# Fitting a helical minibinder to shikimate kinase

How does a helix grip a patch of protein that is oily in the middle and polar around the edge? The site considered here, on shikimate kinase from Acidobacteriota, mixes hydrophobic side chains with exposed backbone groups and a few charges. A binder has to cover the nonpolar surface while leaving the polar groups with partners, supplied either by itself or by water.

Target sequence: MILKLKRTPGIYLVGFMGSGKTTVGRALAKYLGWRFADLDEDIEAREQQPIGQIFDTHGEDEFRRIESEALKRRVSDVARGVPWVISVGGGCFAQPRNFELIQNHGLSIWLDAPLELIRSRIAHSTHRPLARDPEKFEALYWARREFYDKSDYRIPVGSEGSQGAVDTILKLPIF

Starting binder, 81 residues: SSEELEEIFESVEELKELLEELKDSDDDDDDKEKLKIFITFMAFFALKELDKYYRKYGPKAISEEDFEELLELIKIYKAVQ

The two are predicted to dock like this:
């Protein structure tokens, strides 16, 4: 069967760092038989350096330009009639032009993890954000929720791992 | 009014073709289920776009032909549910 679709929407996973977007997104795409990309991994592969280094050497404005260009490329991949699940970085959906791109080319799902779950995940994976300034970390968490709340769907994430989140997503009316 | 709506309803024609392929397929249950999920997702996105269009332009943006296309989209959505 050859599909000749002119406009294929994608699924865009949004949420704070440590919410499980990449793990859940990869598992969801595998179940659906869809393609998967992590936008932060795309950026790091193309720039051949970690995102932290891009911030340190070029600043946030340049990173947001690079991020927006990376998003545009994946939106184009989705539009070619091949469905994708795309996880985006924690600040991506908060950028107005990225918000518009996502909302006009797909459906956004917020993986809403409680702050304490995120802290425990970050402590096991990396200590850098929490070690630098836990109060600024928490302030960012709360500040970003207003942007994630603009997503099409909200999925509460608990400690049960990625399969529980995938199961909950698959119960949405869009499936 | 017309170009945005035309793009939405162009997707309706594509979904009709996919629905016919689903009905005619001898594929196994897993392949049929994935195609059904894909059609559901596509139909819901088209409904989301249509809702945004009507919120932007109001109910007077609906012609009889557009109303018939909306009914077709709803039928497609229901057929895969």
């Amino acid at each position: 069967m050859i599909l000749k679709l002119k406009r294929t929407p994608g699924i865009y996973l949004v949420g704070f760092m440590g919410s499980g977007k990449t793990t859940v997104g990869r598992a969801l795409a595998k179940y659906l038989g869809w393609r998967f990309a992590d936008l932060d991994e795309d950026i790091e592969a193309r720039e051949q350096q970690p995102i932290g280094q891009i911030f340190d050497t070029h600043g946030e404005d340049e990173f947001r330009r690079i991020e927006s260009e990376a998003l545009k490329r994946r939106v184009s991949d989705v539009a070619r009639g091949v469905p994708w699940v795309i996880s985006v970085g924690g600040g991506c959906f908060a950028q107005p032009r990225n918000f518009e791109l996502i909302q006009n080319h797909g459906l956004s799902i917020w993986l809403d993890a409680p702050l304490e779950l995120i802290r425990s995940r970050i402590a096991h994976s990396t200590h850098r954000p929490l070690a630098r300034d836990p109060e600024k970390f928490e302030a960012l968490y709360w500040a970003r929720r207003e942007f994630y709340d603009k997503s099409d769907y909200r999925i509460p994430v608990g400690s049960e791992g990625s399969q529980g989140a995938v199961d909950t997503i698959l119960k949405l009316p869009i499936f | 009014s017309s170009e945005e709506l035309e793009e939405i309803f162009e997707s309706v024609e594509e979904l009709k073709e996919l629905l016919e392929e689903l009905k005619d397929s001898d594929d196994d249950d897993d392949d049929k289920e994935k195609l059904k999920i894909f059609i559901t997702f596509m139909a819901f996105f088209a409904l989301k776009e249509l809702d945004k269009y009507y919120r932007k332009y109001g109910p007077k943006a609906i012609s009889e032909e557009d109303f018939e296309e909306l009914l077709e989209l709803i039928k497609i959505y229901k057929a895969v549910q």

All structures and binding effects described here come from computation, with no experimental measurement. The binder meets the target mainly through its second helix, with its first helix lying near the target's N-terminus. Each variant is built on the incumbent, the best design so far, and compared with it. Mutations always refer to the binder.

## The middle of helix 2

The first variant, Phe41Leu, is strongly disfavored by the calculation. In the starting binder, the Phe41 ring sits among target Pro9, Gly10, Ile11, Trp34, Leu107 and Ile174, and its backbone hydrogen-bonds to that of Ile174. With leucine, the binder cannot be placed reliably, so there are no new contacts to compare. Leucine is hydrophobic too, which suggests that this hollow needs the size or flat shape of the ring.

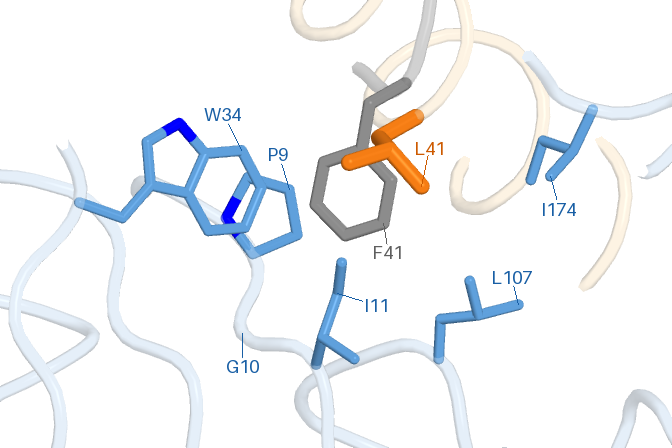
Phe41Leu beside target Pro9, Ile11, Trp34, Leu107 and Ile174, with the old side chain in gray, the new one in orange and target residues in blue. In every panel, a dashed line is a polar contact in that particular model; a bond that most other predictions lack is treated as absent in the text.

Glu21Leu with Phe45Leu is expected to give a much weaker binder. Phe45, a helical turn beyond Phe41, covers target Pro9, His105, Gly106 and Leu107, whereas leucine reaches only Gly106 and Leu107. On helix 1, Leu21 merely grazes target Met1, which the glutamate rested against. The shrunken footprint at 45 is a plausible cause, though the two mutations are not separated.

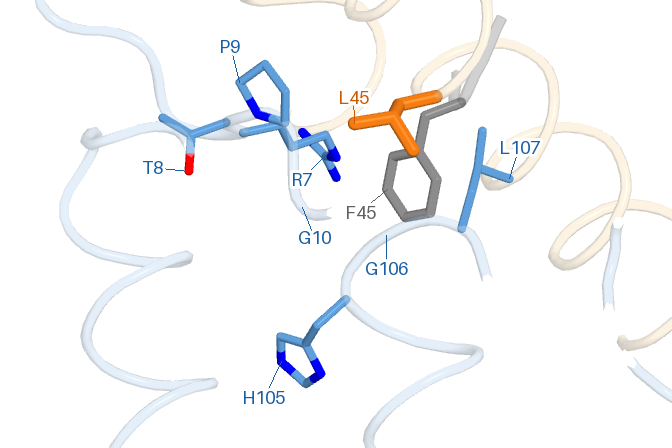
Phe45Leu near target Pro9, His105, Gly106 and Leu107.

Combining Phe41Met with Phe45Leu is also heavily disfavored. Methionine retains much of the phenylalanine's surroundings but loses target Gly10, Trp34 and the backbone hydrogen bond to Ile174. Leu45 lets go of target His105 and Leu107. Binder Lys34 gains a hydrogen bond to the backbone of target Tyr31, apparently too little to make up for losing both rings.

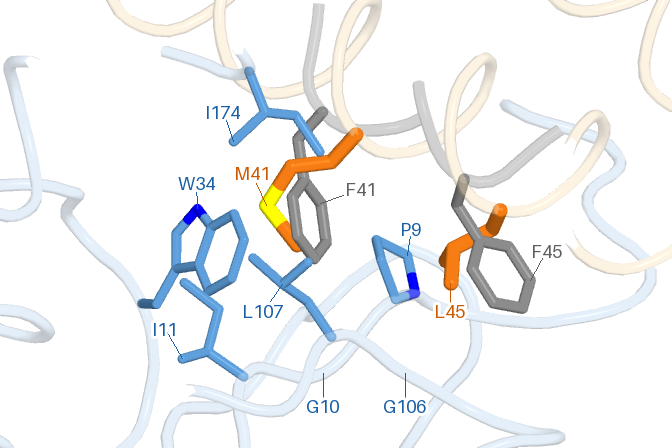
Phe41Met and Phe45Leu among target Pro9, Gly10, Ile11, Trp34, Gly106, Leu107 and Ile174.

## The polar rim

Glu49Met is favored by the calculation and becomes the incumbent. The glutamate forms a salt bridge with target Arg7. Methionine gives that up and lies against target Asn104, while neighboring binder Lys48 adds contact with target Gln103. An exposed salt bridge often contributes little, because water already stabilizes both charges, so covering surface with a flexible, uncharged side chain may be the better trade here.

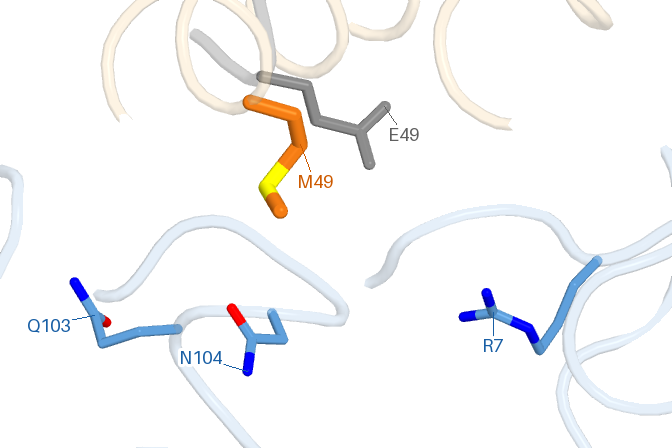
Glu49Met with target Arg7, Gln103 and Asn104.

Glu14Trp leaves predicted binding essentially unchanged and is not kept. Although Glu14 on helix 1 touches target Leu5 and Lys6 in the starting model, it has no consistent partner in this incumbent, and tryptophan finds none either. A large hydrophobic side chain seems to add little without a surface to settle on.

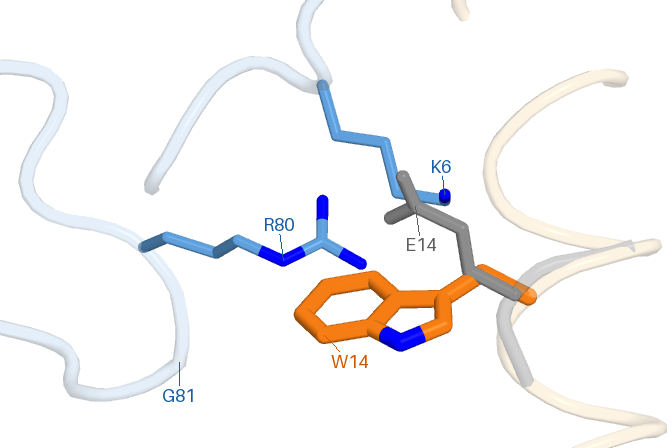
Glu14Trp with target Lys6, Arg80 and Gly81.

For Lys48His, the calculation shows no clear preference, so lysine stays. This is surprising, since Lys48 hydrogen-bonds to the backbone of target Gln103 and Gly106 and forms a salt bridge with target Asp152, while histidine keeps only a contact with target Leu107. Small gains and losses elsewhere do not clearly explain the tie. Perhaps these polar bonds barely repay the cost of displacing water.

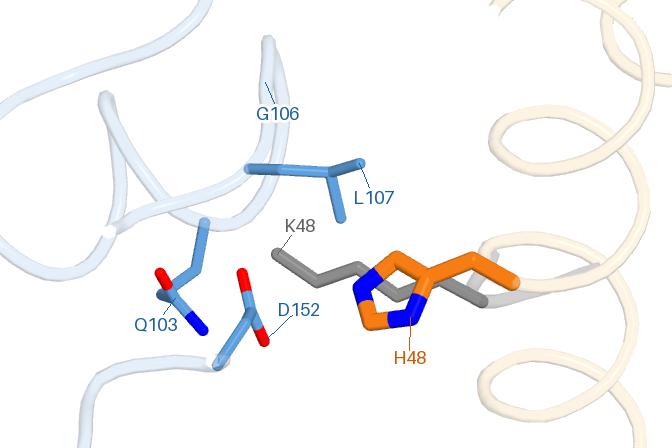
Lys48His beside target Gln103, Gly106, Leu107 and Asp152.

## The target's two termini and the surface between them

With Leu35Met and Phe44Met together, the design is expected to be a stronger binder, and both mutations join Glu49Met in the incumbent. Neither residue at 35 holds a lasting contact in this comparison. Phe44 rests on Pro173 and Ile174 in the target's C-terminal tail, and methionine keeps only Ile174. The contacts do not explain the gain, and neither mutation can claim it alone. Still, the ring at 44 is evidently replaceable.

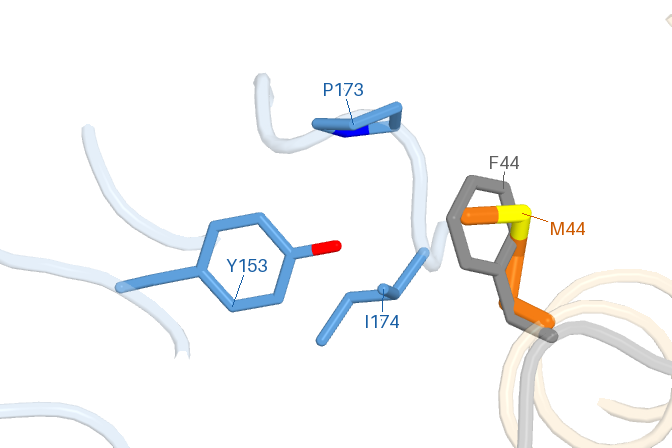
Phe44Met near target Tyr153, Pro173 and Ile174.

The pair Glu17Leu and Asp51Gly is neither favored nor disfavored, and the incumbent stands. Neither original residue engages the target. Leu17 just brushes target Met1, probably burying too little surface to matter, and Gly51 remains out of contact.

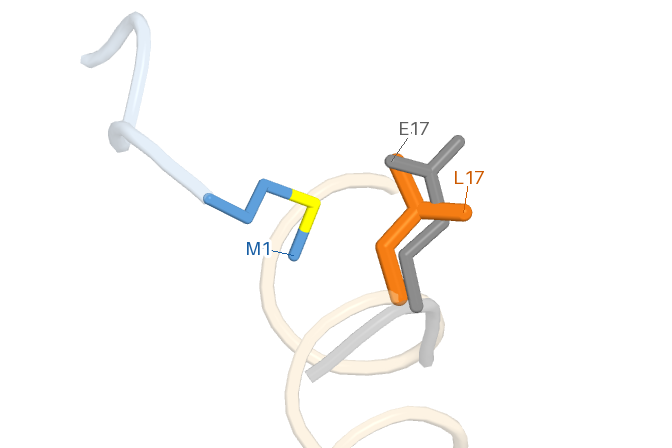
Glu17Leu near target Met1.

A weaker binder is expected from Glu21Asp with Phe45Val. In the incumbent, Phe45 spans target Pro9 and the stretch from Asn104 to Leu107. The short, branched valine loses Asn104 and His105, and it is also less suited to a helix. Asp21 loses only a faint touch on target Met1, making position 45 the likelier source of the penalty.

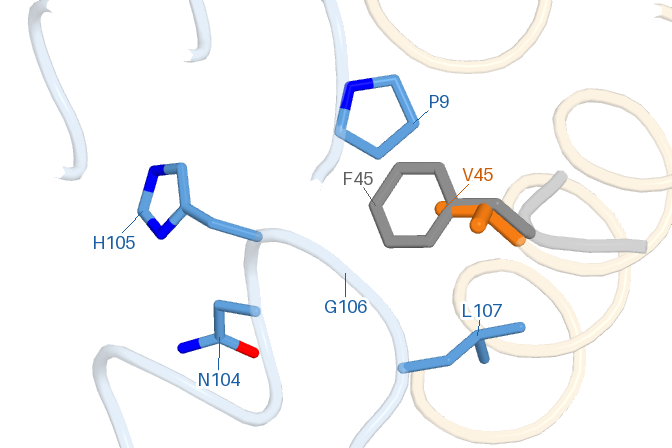
Phe45Val against target Pro9, Asn104, His105, Gly106 and Leu107.

The calculation rates Glu17Lys, Thr40Ser and Lys60Glu together as level with the incumbent, and they are set aside. Thr40 leans on target Ile174 and Phe175. Serine keeps the Phe175 contact and makes a hydrogen bond to the Ile174 backbone, possibly an even exchange for the lost methyl group. Lys17 only skims target Leu3, and loop position 60 stays clear of the target.

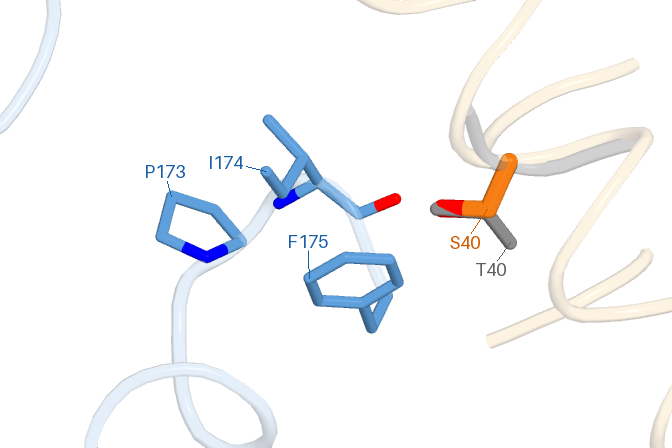
Thr40Ser beside target Pro173, Ile174 and Phe175.

Pairing Asp31Glu with Thr40Ser makes no appreciable difference to predicted binding, and the incumbent remains. Position 31 has no regular partner before or after, while Ser40 forms the same backbone hydrogen bond. Binder Met44 gains target Leu107 and Pro173, but binder Lys34 loses target Leu32. A new hydrogen bond can thus recur in the models without bringing a net gain.

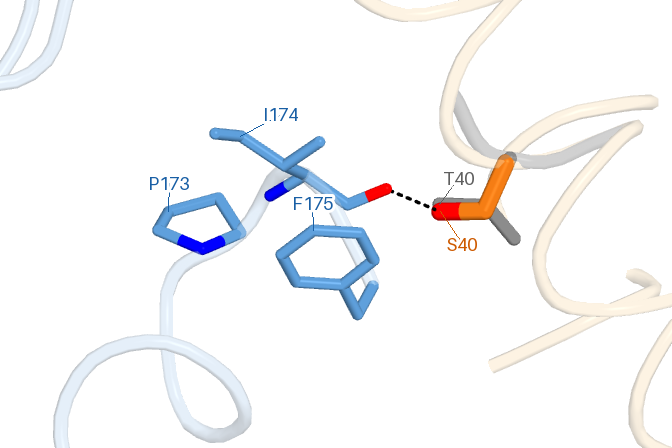
Thr40Ser, from the variant that also carries Asp31Glu, with target Pro173, Ile174 and Phe175.

Glu21Arg, Thr40Val and Phe45Asp together are sharply disfavored. Asp45 forms a salt bridge with target Arg7 but abandons the whole surface that the ring covered, and binder Met49 loses target Asn104. Val40, which has no hydroxyl, touches the target's tail only lightly, and Arg21 remains marginal at target Met1. Trading broad nonpolar contact for an exposed charge pair probably does much of the damage.

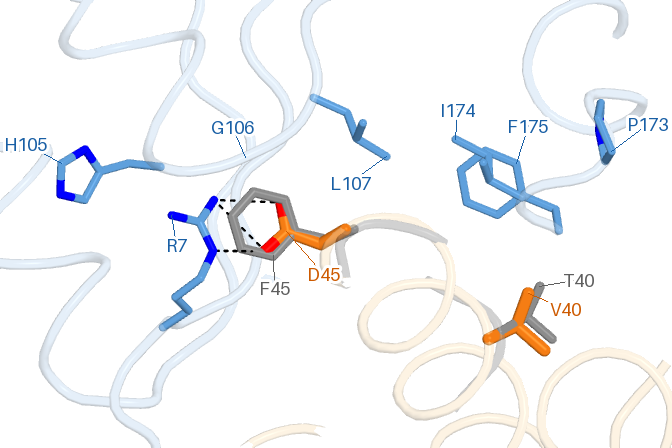
Phe45Asp and Thr40Val with target Arg7, His105, Gly106, Leu107, Pro173, Ile174 and Phe175.

## The binder's N-terminus and the interface along both helices

Ser2Asn is neutral in the calculation and is not adopted. Both side chains are small and polar, and neither contacts the target from this spot at the start of the chain.

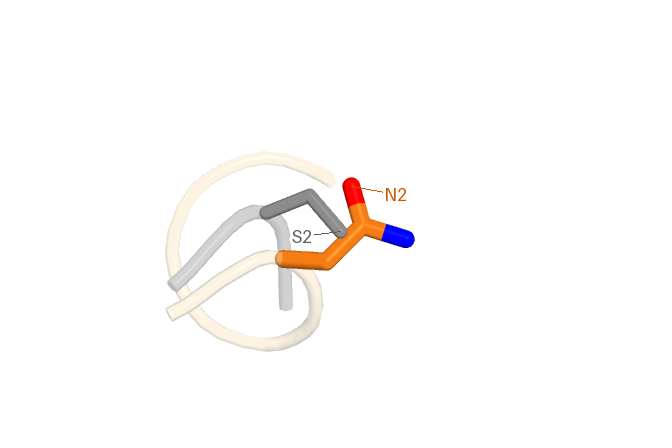
Ser2Asn, with no target residue close enough to be drawn.

The calculation favors Glu14Asp, Ile37Asn and Thr40Ser together, and all three enter the incumbent. Asp14 gives up a contact and a backbone hydrogen bond that Glu14 makes with target Leu5 in this comparison. Asn37 touches target Leu32 and Phe175, just as isoleucine does, and Ser40 again bonds to the backbone of target Ile174. Elsewhere, binder Lys34, Phe41 and Met44 gain contact with target Gly33, Ile174 and Leu107, respectively, which may reflect a closer seating of helix 2. Since Thr40Ser brings no gain in its earlier combinations, its hydrogen bond is unlikely to be the whole explanation.

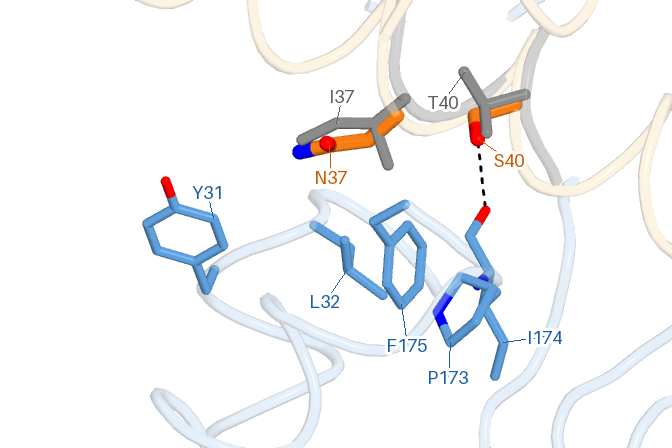
Ile37Asn and Thr40Ser near target Tyr31, Leu32, Pro173, Ile174 and Phe175.

A variant carrying Glu10Thr, Lys34Asp and Phe45Tyr is expected to be a far weaker binder. No dependable bound arrangement emerges, so only the old contacts offer clues. Glu10 has no stable partner, Lys34 lies along target Met1, Leu32 and Gly33, and Phe45 covers target Pro9 and Asn104 through Leu107. Aspartate may be too short to replace the lysine, or the tyrosine hydroxyl may not fit, but the causes cannot be separated.

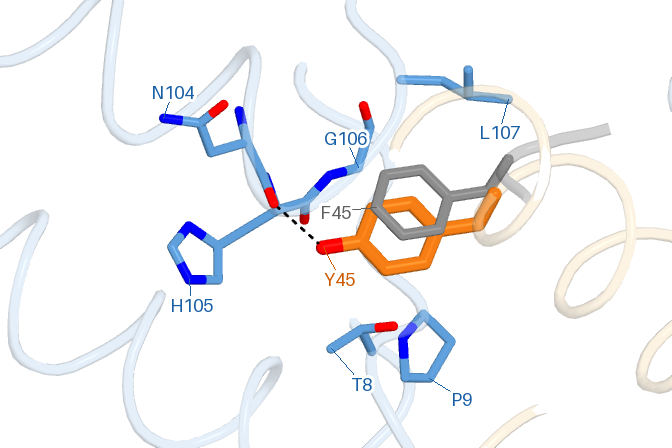
Phe45Tyr near target Thr8, Pro9, Asn104, His105, Gly106 and Leu107.

## What the target wants from a binder

The best design carries Glu14Asp, Leu35Met, Ile37Asn, Thr40Ser, Phe44Met and Glu49Met. It is expected to bind much more strongly than the starting design, and its interface is modelled with confidence.

Final binder: SSEELEEIFESVEDLKELLEELKDSDDDDDDKEKMKNFISFMAMFALKMLDKYYRKYGPKAISEEDFEELLELIKIYKAVQ

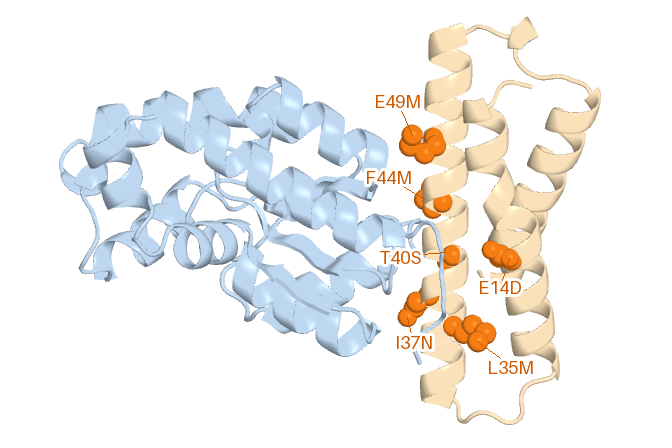
The whole final complex, with the target in pale blue, the binder in pale orange and side chains that differ from the start as orange spheres.

The predictions favor an interface centered on two phenylalanines in binder helix 2. Phe41 fills the hollow lined by target Pro9, Ile11, Trp34, Leu107 and Ile174, while Phe45 covers target Pro9 and Asn104 through Leu107. Every variant that replaces either ring is disfavored, although only position 41 is tested alone. Binder Phe38 and Met42, never varied, extend this nonpolar face.

Around that core, the calculation prefers methionine to glutamate at binder position 49, against target Asn104. Near the target's C-terminal tail, it favors combinations that include a flexible Met44 and the small, polar Asn37 and Ser40, whose individual contributions remain uncertain. Binder position 48 accepts lysine or histidine.

The predictions argue against smaller or charged replacements for the central rings, and against assuming that tyrosine can stand in at 45. They offer little reward for adding bulk along the edge of helix 1 or for pursuing a salt bridge to target Arg7 at the expense of close packing.